Q: The target is a Roadblock/LC7 domain-containing protein from Staphylothermus: MSTGFAVAVIDDQGRVIDYSAPINMSFDTLREAIRLGYDMFRMINVIVKEIGYEKPRNITVKMNNYEITVFSRGSKIIVVIFSNEELIPATMNISKATMET

The starting binder is an antibody Fv, its heavy (HC) and light (LC) chains each numbered sequentially: VH: EVQLQESGPSLVKPSQTLSLTCSVTGDSVTSKSRSWIRKFPGNKLEYMGYILASGSTDYHPSLKSRISITRDTSKNQYYLQLNSVTTEDTATYYCASSKFEVWGAGTTVTVSS VL: DIVLTQSPATLSVTPGDSVSLSCRASQSVNQNLHWYQQKSHESPRLLIKYANQLMSGIPSRFSGSGSGTDFTLSINSVETEDFGMYFCQQEDVQLTTFGGGTKLEIK

Modelled complex:
């Protein structure tokens, strides 16, 4: 599953500092999914802390059009987005651009 | 056909708030992301920010402390508010749809005493 | 952020000449580079999206090429209606930016 997905790196202020995405994924879709993933991650962390639960390792939400997985690495939040639509070629290189920070 | 039209004051005094309206016809204001762009004297373009179909916004970092983009779905309009303007904010302001395929005609705003 | 540098700043030509306008990005934008024309007293018009996809209704004398950091807009046999400003633009998740523009003017 290396094709047709996007990865975004978000800093502790909610700013996207890097990303990689397939050509056929519109920027509107990408922006919407990133915002949703970030907001869910922040909200869940508040809730679990208040009720005394351990912070989850990741959060995954499946939707009709796409699937979002969100997790932290250090001070950064990583959002991985899989499209349920037709995939674009696997030649997109996302790991280098996304993980160097 | 989709049309965008800016409206608002042509003259604003320094330290005041600039408020502009973009009226959308031929499409719902919520069907696509909507943007504000400005062109300075000297022909430099600056992307100011956007509001997504969901209502989420993001802004150019240099403007983030004083900009707000909002919308009113019942009027099919979206808005720019730019606080604490200076003469450096003198520009022609455009509204535009996603991918910038449709632009408004632009409205020139002068910030002057 | 990504800086787009357009050259030349001004290009003076005679109708009938063929010209090339350059846009360079400070880092790779893959093919997410778009070209706009703005004539005097008009709003910008999208000519080419994704480096080389000519928009419907734009004359075939316009073409685009390039990927990564180096992009070119070509106009084969300039017509009098082509004079004006040309901007490149990259689209990004957090920040969209424009080049400084190239003015195409009559010699």
């Amino acid at each position: 599953m290396s094709t047709g997905f996007a990865v975004a790196v978000i800093d502790d202020q909610g700013r996207v500092i890097d990303y990689s995405a397939p050509i056929n994924m519109s920027f509107d879709t990408l922006r919407e999914a990133i915002r949703l993933g970030y907001d869910m991650f922040r909200m869940i962390n508040v809730i679990v802390k208040e009720i005394g639960y351990e912070k989850p390792r990741n959060i995954t939400v499946k939707m009709n059009n796409y699937e979002i997985t969100v997790f932290s690495r250090g001070s950064k939040i990583i959002v991985v987005i899989f499209s349920n639509e037709e995939l674009i070629p696997a030649t997109m290189n996302i790991s280098k651009a996304t993980m160097e920070t | 056909e989709v049309q965008l039209q800016e409206s608002g004051p042509s003259l604003v005094k320094p330290s005041q708030t600039l408020s502009l309206t973009c009226s959308v016809t031929g499409d719902s204001v919520t069907s696509k992301s909507r943007s504000w762009i400005r062109k300075f004297p000297g022909n430099k373009l600056e992307y100011m920010g956007y509001i997504l179909a969901s209502g989420s916004t993001d802004y150019h970092p240099s403007l983030k402390s004083r900009i707000s983009i909002t919308r009113d779905t019942s009027k099919n309009q979206y808005y720019l508010q730019l606080n604490s303007v200076t003469t450096e904010d003198t520009a022609t302001y455009y509204c535009a749809s996603s991918k910038f395929e449709v632009w408004g005609a632009g409205t020139t705003v002068t910030v002057s005493s | 952020d990504i800086v787009l540098t357009q050259s030349p700043a001004t290009l003076s030509v005679t109708p009938g000449d063929s010209v090339s306008l350059s846009c360079r990005a400070s880092q790779s934008v893959n093919q997410n580079l778009h070209w706009y024309q703005q004539k005097s007293h008009e709003s910008p018009r999208l000519l080419i999206k994704y480096a080389n996809q000519l928009m419907s209704g734009i004359p075939s004398r316009f073409s685009g090429s390039g990927s990564g950091t180096d992009f070119t807009l070509s106009i084969n046999s300039v017509e009098t209606e082509d004079f004006g400003m040309y901007f490149c633009q990259q689209e990004d998740v957090q920040l969209t930016t424009f080049g400084g523009g190239t003015k195409l003017e009559i010699k």

Where do they meet?

A: Every structure and binding effect here is computed, with nothing measured. LC Val93 sits among target Val16, Tyr19, Phe27 and Leu30, a largely hydrophobic patch. Nearby, HC Ser33 hydrogen-bonds to target Asp28, while the HC CDR2 loop meets target Arg31 and Glu32.

Q: Is binding lower or higher after HC Ser33→Asn, Tyr50→Gly and Ser56→Thr with LC Val93→Ile?

A: Lower, by prediction, so the start remains the current lead. HC Gly50 lacks the ring that rests against target Arg31, and HC Asn33 may disturb the bond to target Asp28. Without a reliable pose, both explanations are inferences.

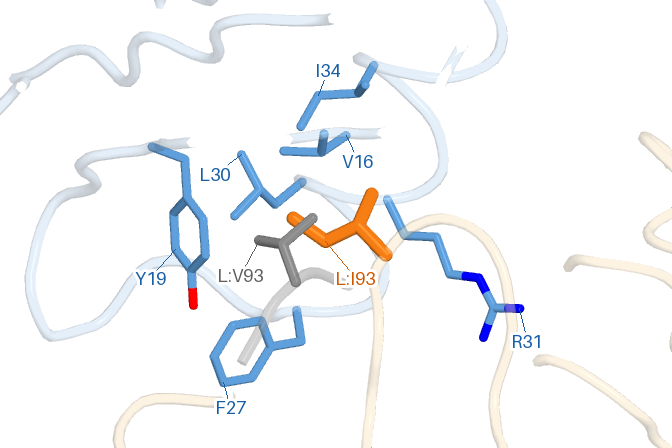
LC Val93→Ile, old side chain gray and new orange, with target residues including Val16, Tyr19 and Phe27 in blue. These views use one predicted model apiece and draw its polar contacts as dashes; the discussion ignores those that don't recur across predictions.

Q: Do LC Tyr50→His, Val93→Leu and Gln94→Asp favour binding or disfavour it?

A: They are predicted to disfavour it and are dropped. In the current lead, LC Tyr50 has no stable contact, LC Val93 occupies the hydrophobic patch, and LC Gln94 hydrogen-bonds to the backbone of target Val16. The new design cannot be placed confidently, leaving the cause open.

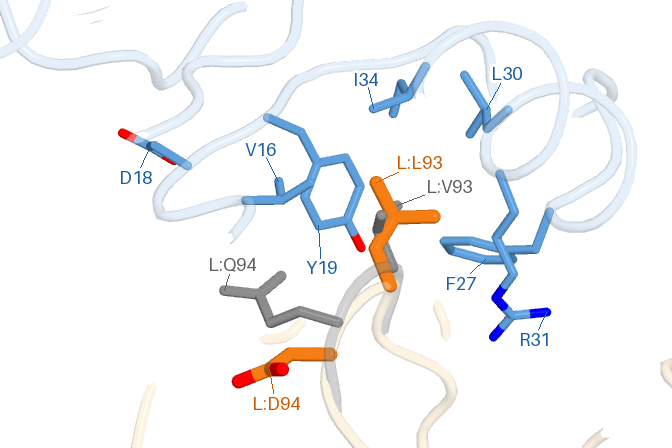
LC Val93→Leu and Gln94→Asp near target Val16, Asp18 and Tyr19.

Q: With HC Ser56→Tyr plus LC Tyr50→His and Val93→Leu, does the antibody bind more or less avidly?

A: More avidly, the prediction suggests, making this the current lead. HC Ser56 only grazes target Arg35, whereas tyrosine lies against it and hydrogen-bonds to it. LC Leu93 keeps the patch, trading a backbone bond to target Arg31 for packing, and LC His50 brushes target Ile23. Both LC replacements also occur in the previous design, so the difference probably lies in adding HC Tyr56, keeping LC Gln94, or both.

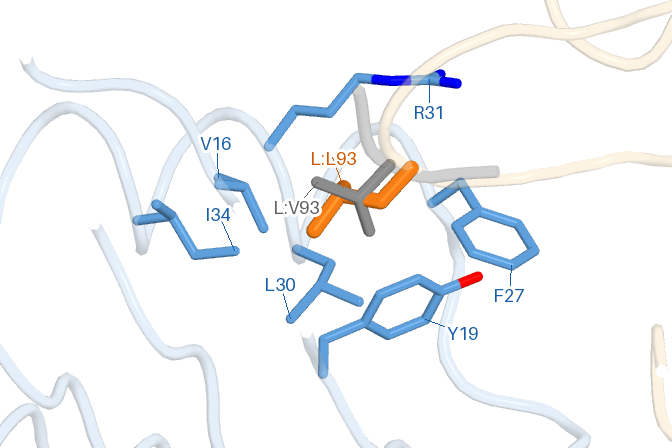
LC Val93→Leu among target Val16, Tyr19, Phe27, Leu30 and Arg31.

Q: Is binding lower or higher with HC Asp58→Gly and LC Asn30→Ser, Gln31→Leu and Asn32→Ala?

A: Predicted binding is higher, and all four carry forward. LC Leu31 turns a glancing contact with target Ile23 into hydrophobic packing, LC Ala32 eases off target Phe27, and LC position 30 stays unengaged. HC Gly58 now skims target Arg35. The pose shifts: HC Tyr56 hydrogen-bonds to target Asp39, and HC Leu52 and Ser54 gain packing on target Asp28 and Glu32 respectively, though HC Ala53 loses its backbone bond to that glutamate. The benefit may come from this overall reseating.

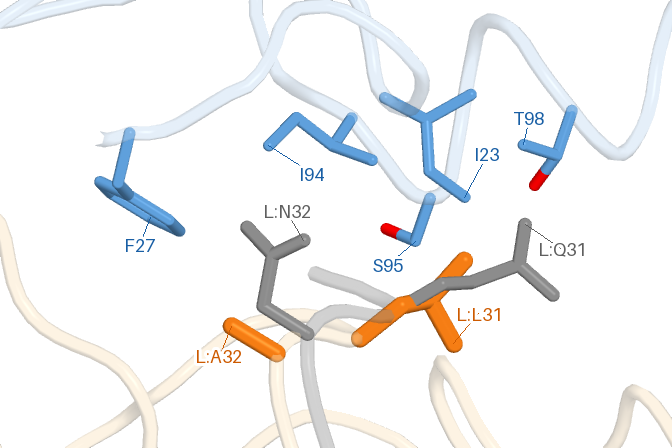
LC Gln31→Leu and Asn32→Ala near target Ile23, Phe27 and Ile94.

Q: Do HC Tyr56→His and LC Gln94→Leu and Thr96→Asn favour binding or disfavour it?

A: They strongly disfavour it in the prediction, and the current lead stands. No dependable pose emerges. LC Gln94 and Thr96 touch the target only lightly, so suspicion falls on HC His56, perhaps too short to span target Arg35 and Asp39.

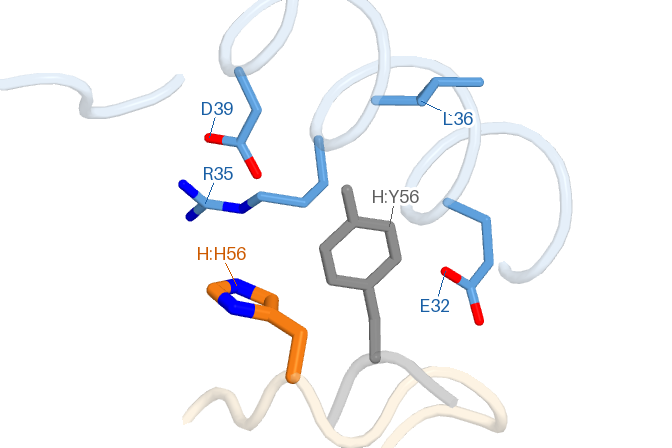
HC Tyr56→His near target Arg35, Leu36 and Asp39.

Q: What about HC Ser33→Ala and Tyr56→Ala with LC Asp92→Asn and Leu93→Val: more avid or less?

A: Less avid, as modelled, so none is kept. The HC alanines still touch target Asp28 and Arg35, but without hydroxyls they lose the hydrogen bonds to target Asp28 and Asp39. Both LC residues retain their backbone bonds to target Arg31, although valine no longer packs against it. The lost polar contacts plausibly contribute.

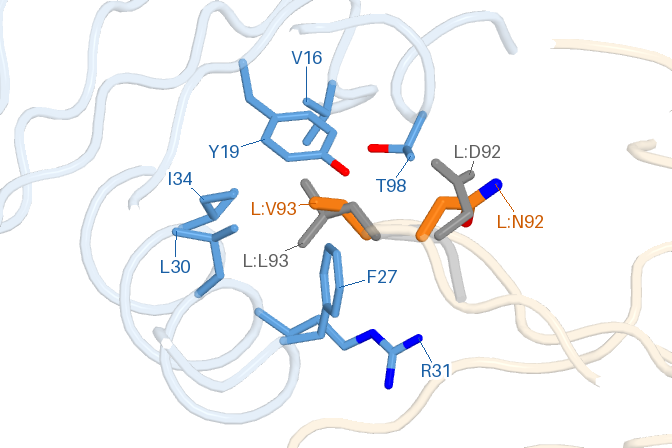
LC Leu93→Val and Asp92→Asn near target Tyr19, Phe27 and Arg31.

Q: Is binding lower or higher after HC Ser33→Gly, Tyr56→Asn and Gly58→Gln?

A: It is computed to be much lower, and the design is set aside. Its placement is uncertain, but it removes the same two hydroxyls that bond to target Asp28 and Asp39, and adds bulk beside target Arg35.

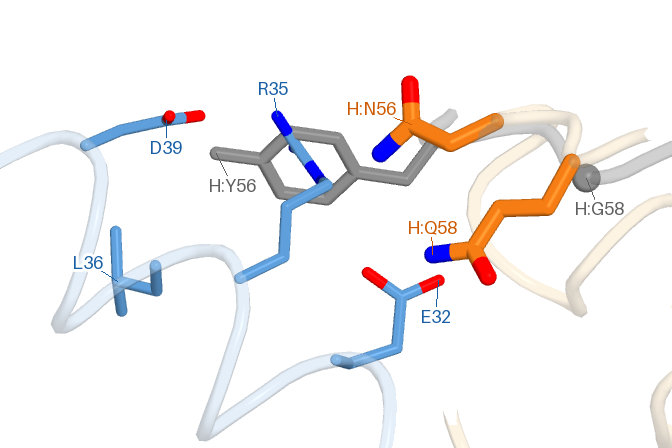
HC Tyr56→Asn and Gly58→Gln near target Arg35 and Asp39.

Q: Does HC Tyr56→Ala with LC Ser30→Thr and Leu31→Phe favour binding or disfavour it?

A: It is predicted to disfavour binding heavily, leaving the current lead unchanged. HC Ala56 cannot reach target Asp39, and LC Phe31 may fit target Ile23 less well than leucine. LC Ser30 has no lasting contact to lose. There is no trustworthy pose to confirm this reading.

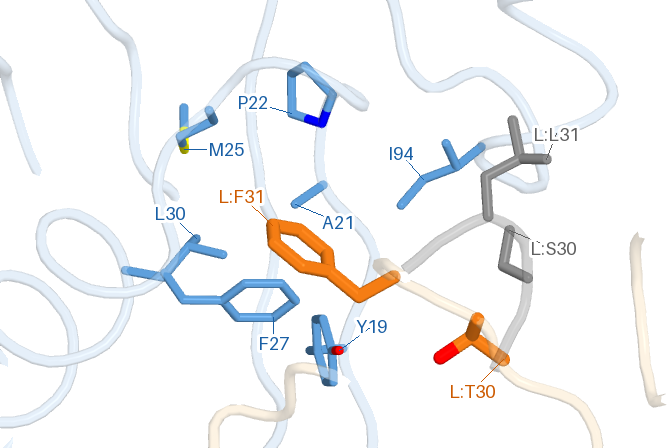
LC Leu31→Phe and Ser30→Thr, overlaid on the earlier pose, near target Pro22, Met25 and Phe27.

Q: After HC Ala53→Lys and Lys99→Asp with LC Ser28→Leu and Gln94→Asp, does it bind more or less avidly?

A: More avidly, by prediction, and this becomes the current lead. In a shifted pose, the previously idle LC position 28 pairs backbones with target Thr98 and leans on target Glu100. LC Asp94 exchanges faint contacts for a salt bridge with target Lys96. HC Lys53 bonds through its backbone to target Glu32, and HC Ser98 gains a bond to target Asp28, while HC position 99 stays unengaged. LC Asp94 also appears in an earlier losing design, so its value may depend on context.

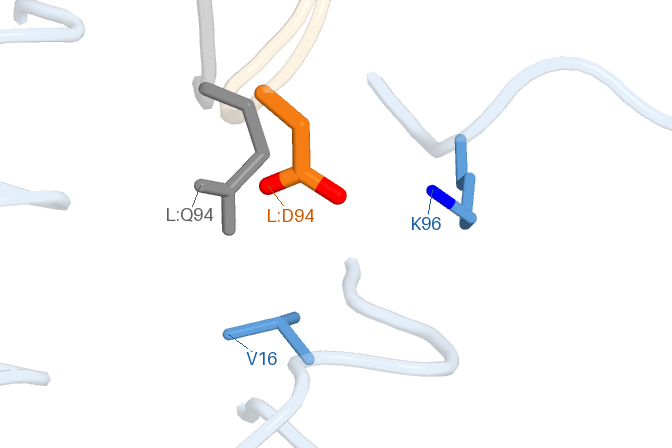
LC Gln94→Asp with target Val16 and Lys96.

Q: Do HC Leu52→Ile and Ser98→Met with LC Glu91→Arg make binding lower or higher?

A: Far lower, as computed, so they are discarded. The new geometry is unresolved, but each alters a contact: HC Leu52 with target Arg31 and Glu32, HC Ser98 with target Asp28, and LC Glu91 with target Phe27. Methionine cannot donate serine's hydrogen bond, and arginine reverses a charge.

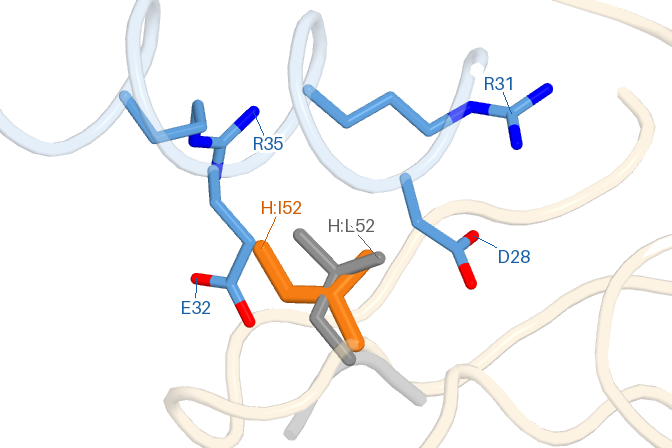
HC Leu52→Ile, overlaid on the earlier pose, near target Asp28, Arg31 and Glu32.

Q: Is binding favoured or disfavoured by HC Leu52→Asp with LC Leu28→Phe, Leu93→Phe and Asp94→Asn?

A: Strongly disfavoured, the prediction says, and the current lead holds. With no credible pose, only chemistry offers reasons. HC Asp52 may repel target Glu32, LC Asn94 cannot form the salt bridge to target Lys96, and the phenylalanines may crowd sites that accommodate leucine.

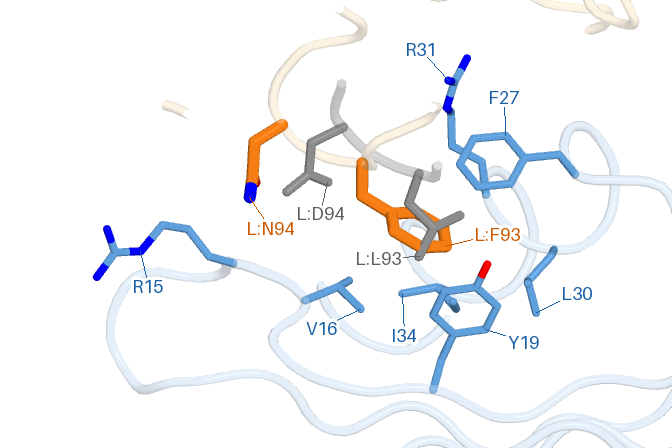
LC Leu93→Phe and Asp94→Asn near target Val16, Tyr19 and Phe27.

Q: Is a design with HC Ser33→Trp and Leu52→Ile plus LC Asp92→Glu more avid or less?

A: It is expected to be much less avid and is not retained. Its binding mode is unclear. Tryptophan may not fit where HC Ser33 bonds to target Asp28, isoleucine reshapes the surface facing target Arg31, and the longer glutamate may spoil the bond from LC Asp92 to target Tyr19.

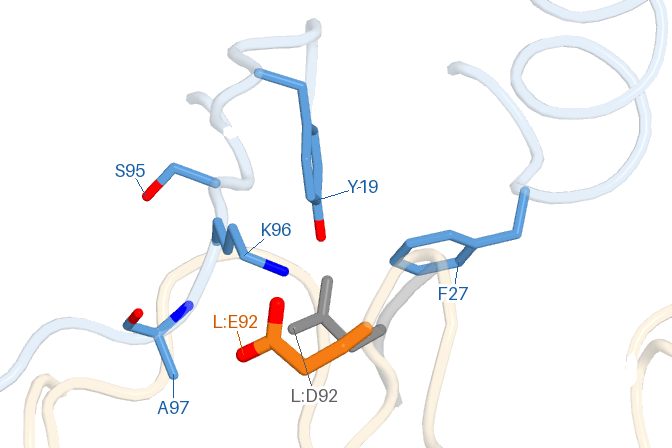
LC Asp92→Glu, overlaid on the earlier pose, near target Tyr19, Phe27 and Lys96.

Q: Is binding lower or higher after HC Arg34→Trp with LC Val29→Asn and Leu95→Ala?

A: Higher, as modelled, giving a new current lead. None of the new residues contacts the target steadily, and LC position 29 loses a faint touch on target Ala97. Elsewhere, HC Thr57 gains a backbone bond to target Arg35. The effect may be indirect, as the replaced residues' contacts do not explain it.

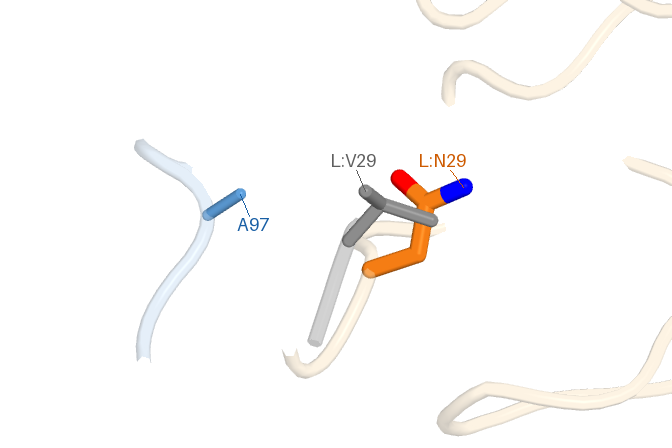
LC Val29→Asn with target Ala97.

Q: Do HC Tyr56→Ala and LC Asp92→Asn and Leu93→Val favour binding here or disfavour it?

A: They sharply disfavour predicted binding and are left out. HC Ala56 loses target Asp39 and scarcely reaches target Arg35. LC Asn92 gives up both packing and hydrogen bonding with target Tyr19, although LC Val93 keeps leucine's partners. The pose also moves, breaking the bond between HC Ser98 and target Asp28. These losses probably add up.

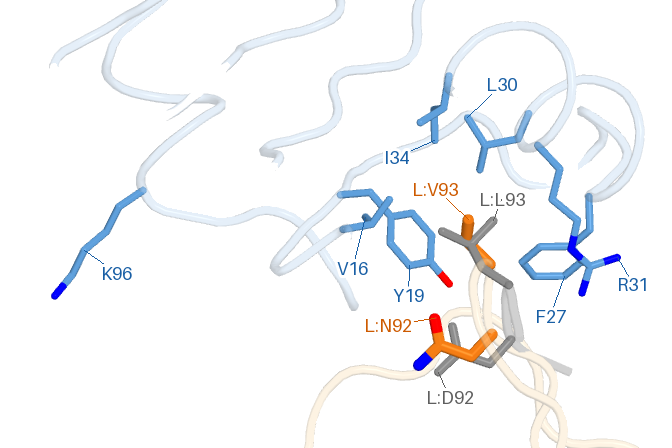
LC Leu93→Val and Asp92→Asn near target Tyr19, Arg31 and Lys96.

Q: With HC Leu52→Ala and Ser54→Thr plus LC Glu91→Gly, does it bind more or less avidly?

A: Far less avidly, by prediction, so the current lead stays. No firm pose is available, but trimming HC Leu52 and LC Glu91 likely removes packing along the target helix from Phe27 to Glu32. Threonine's extra methyl might also disturb the bonds from HC Ser54 to target Glu32.

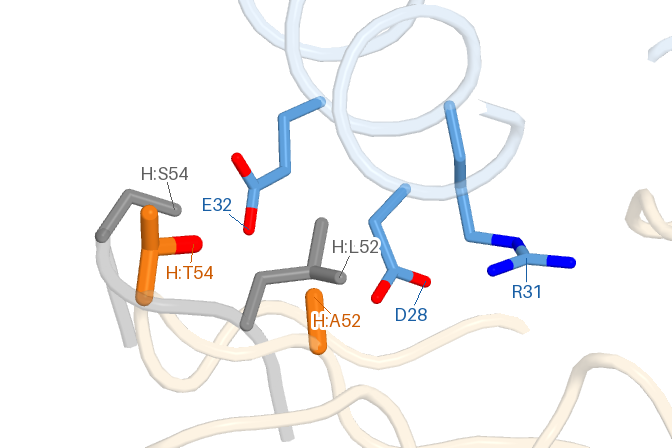
HC Leu52→Ala and Ser54→Thr near target Asp28, Arg31 and Glu32.

Q: Which design is best overall?

A: The one completed by HC Trp34 and LC Asn29 and Ala95: VH: EVQLQESGPSLVKPSQTLSLTCSVTGDSVTSKSWSWIRKFPGNKLEYMGYILKSGYTGYHPSLKSRISITRDTSKNQYYLQLNSVTTEDTATYYCASSDFEVWGAGTTVTVSS VL: DIVLTQSPATLSVTPGDSVSLSCRASQLNSLALHWYQQKSHESPRLLIKHANQLMSGIPSRFSGSGSGTDFTLSINSVETEDFGMYFCQQEDLDATTFGGGTKLEIK

It also carries HC Lys53, Tyr56, Gly58 and Asp99, and LC Leu28, Ser30, Leu31, Ala32, His50, Leu93 and Asp94. It is predicted to bind far better than the start, with moderate confidence in its interface.

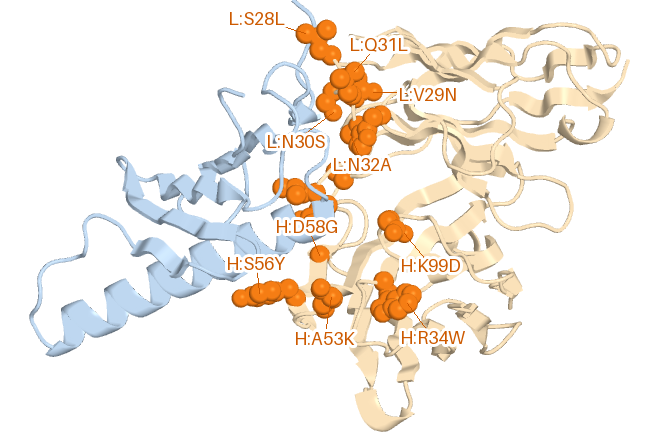
The final complex, target pale blue and binder pale orange, with side chains that differ from the start as orange spheres.

Q: What does this target want from a binder?

A: Along the target's charged helix, the predictions favour packing combined with hydroxyl groups: HC Tyr50 and Leu52 against target Arg31, HC Tyr56 across target Arg35 and Asp39, and small HC Ser54 and Ser98 bonding to target Glu32 and Asp28.

On the hydrophobic side, they favour medium aliphatic residues, with LC Leu93 in the patch and LC Leu31 on target Ile23, flanked by LC Glu91 on target Phe27 and LC Asp92 on target Tyr19. LC Leu28 and Ser30 extend the interface to the target's C-terminal stretch. The LC Asp94 salt bridge is less certain, as it is not among the final contacts.

They argue against shrinking HC Tyr56 or replacing HC Ser33, HC Leu52, LC Glu91 or LC Asp92. Every design doing so is predicted to bind worse, though always alongside other replacements, so no individual cost is established.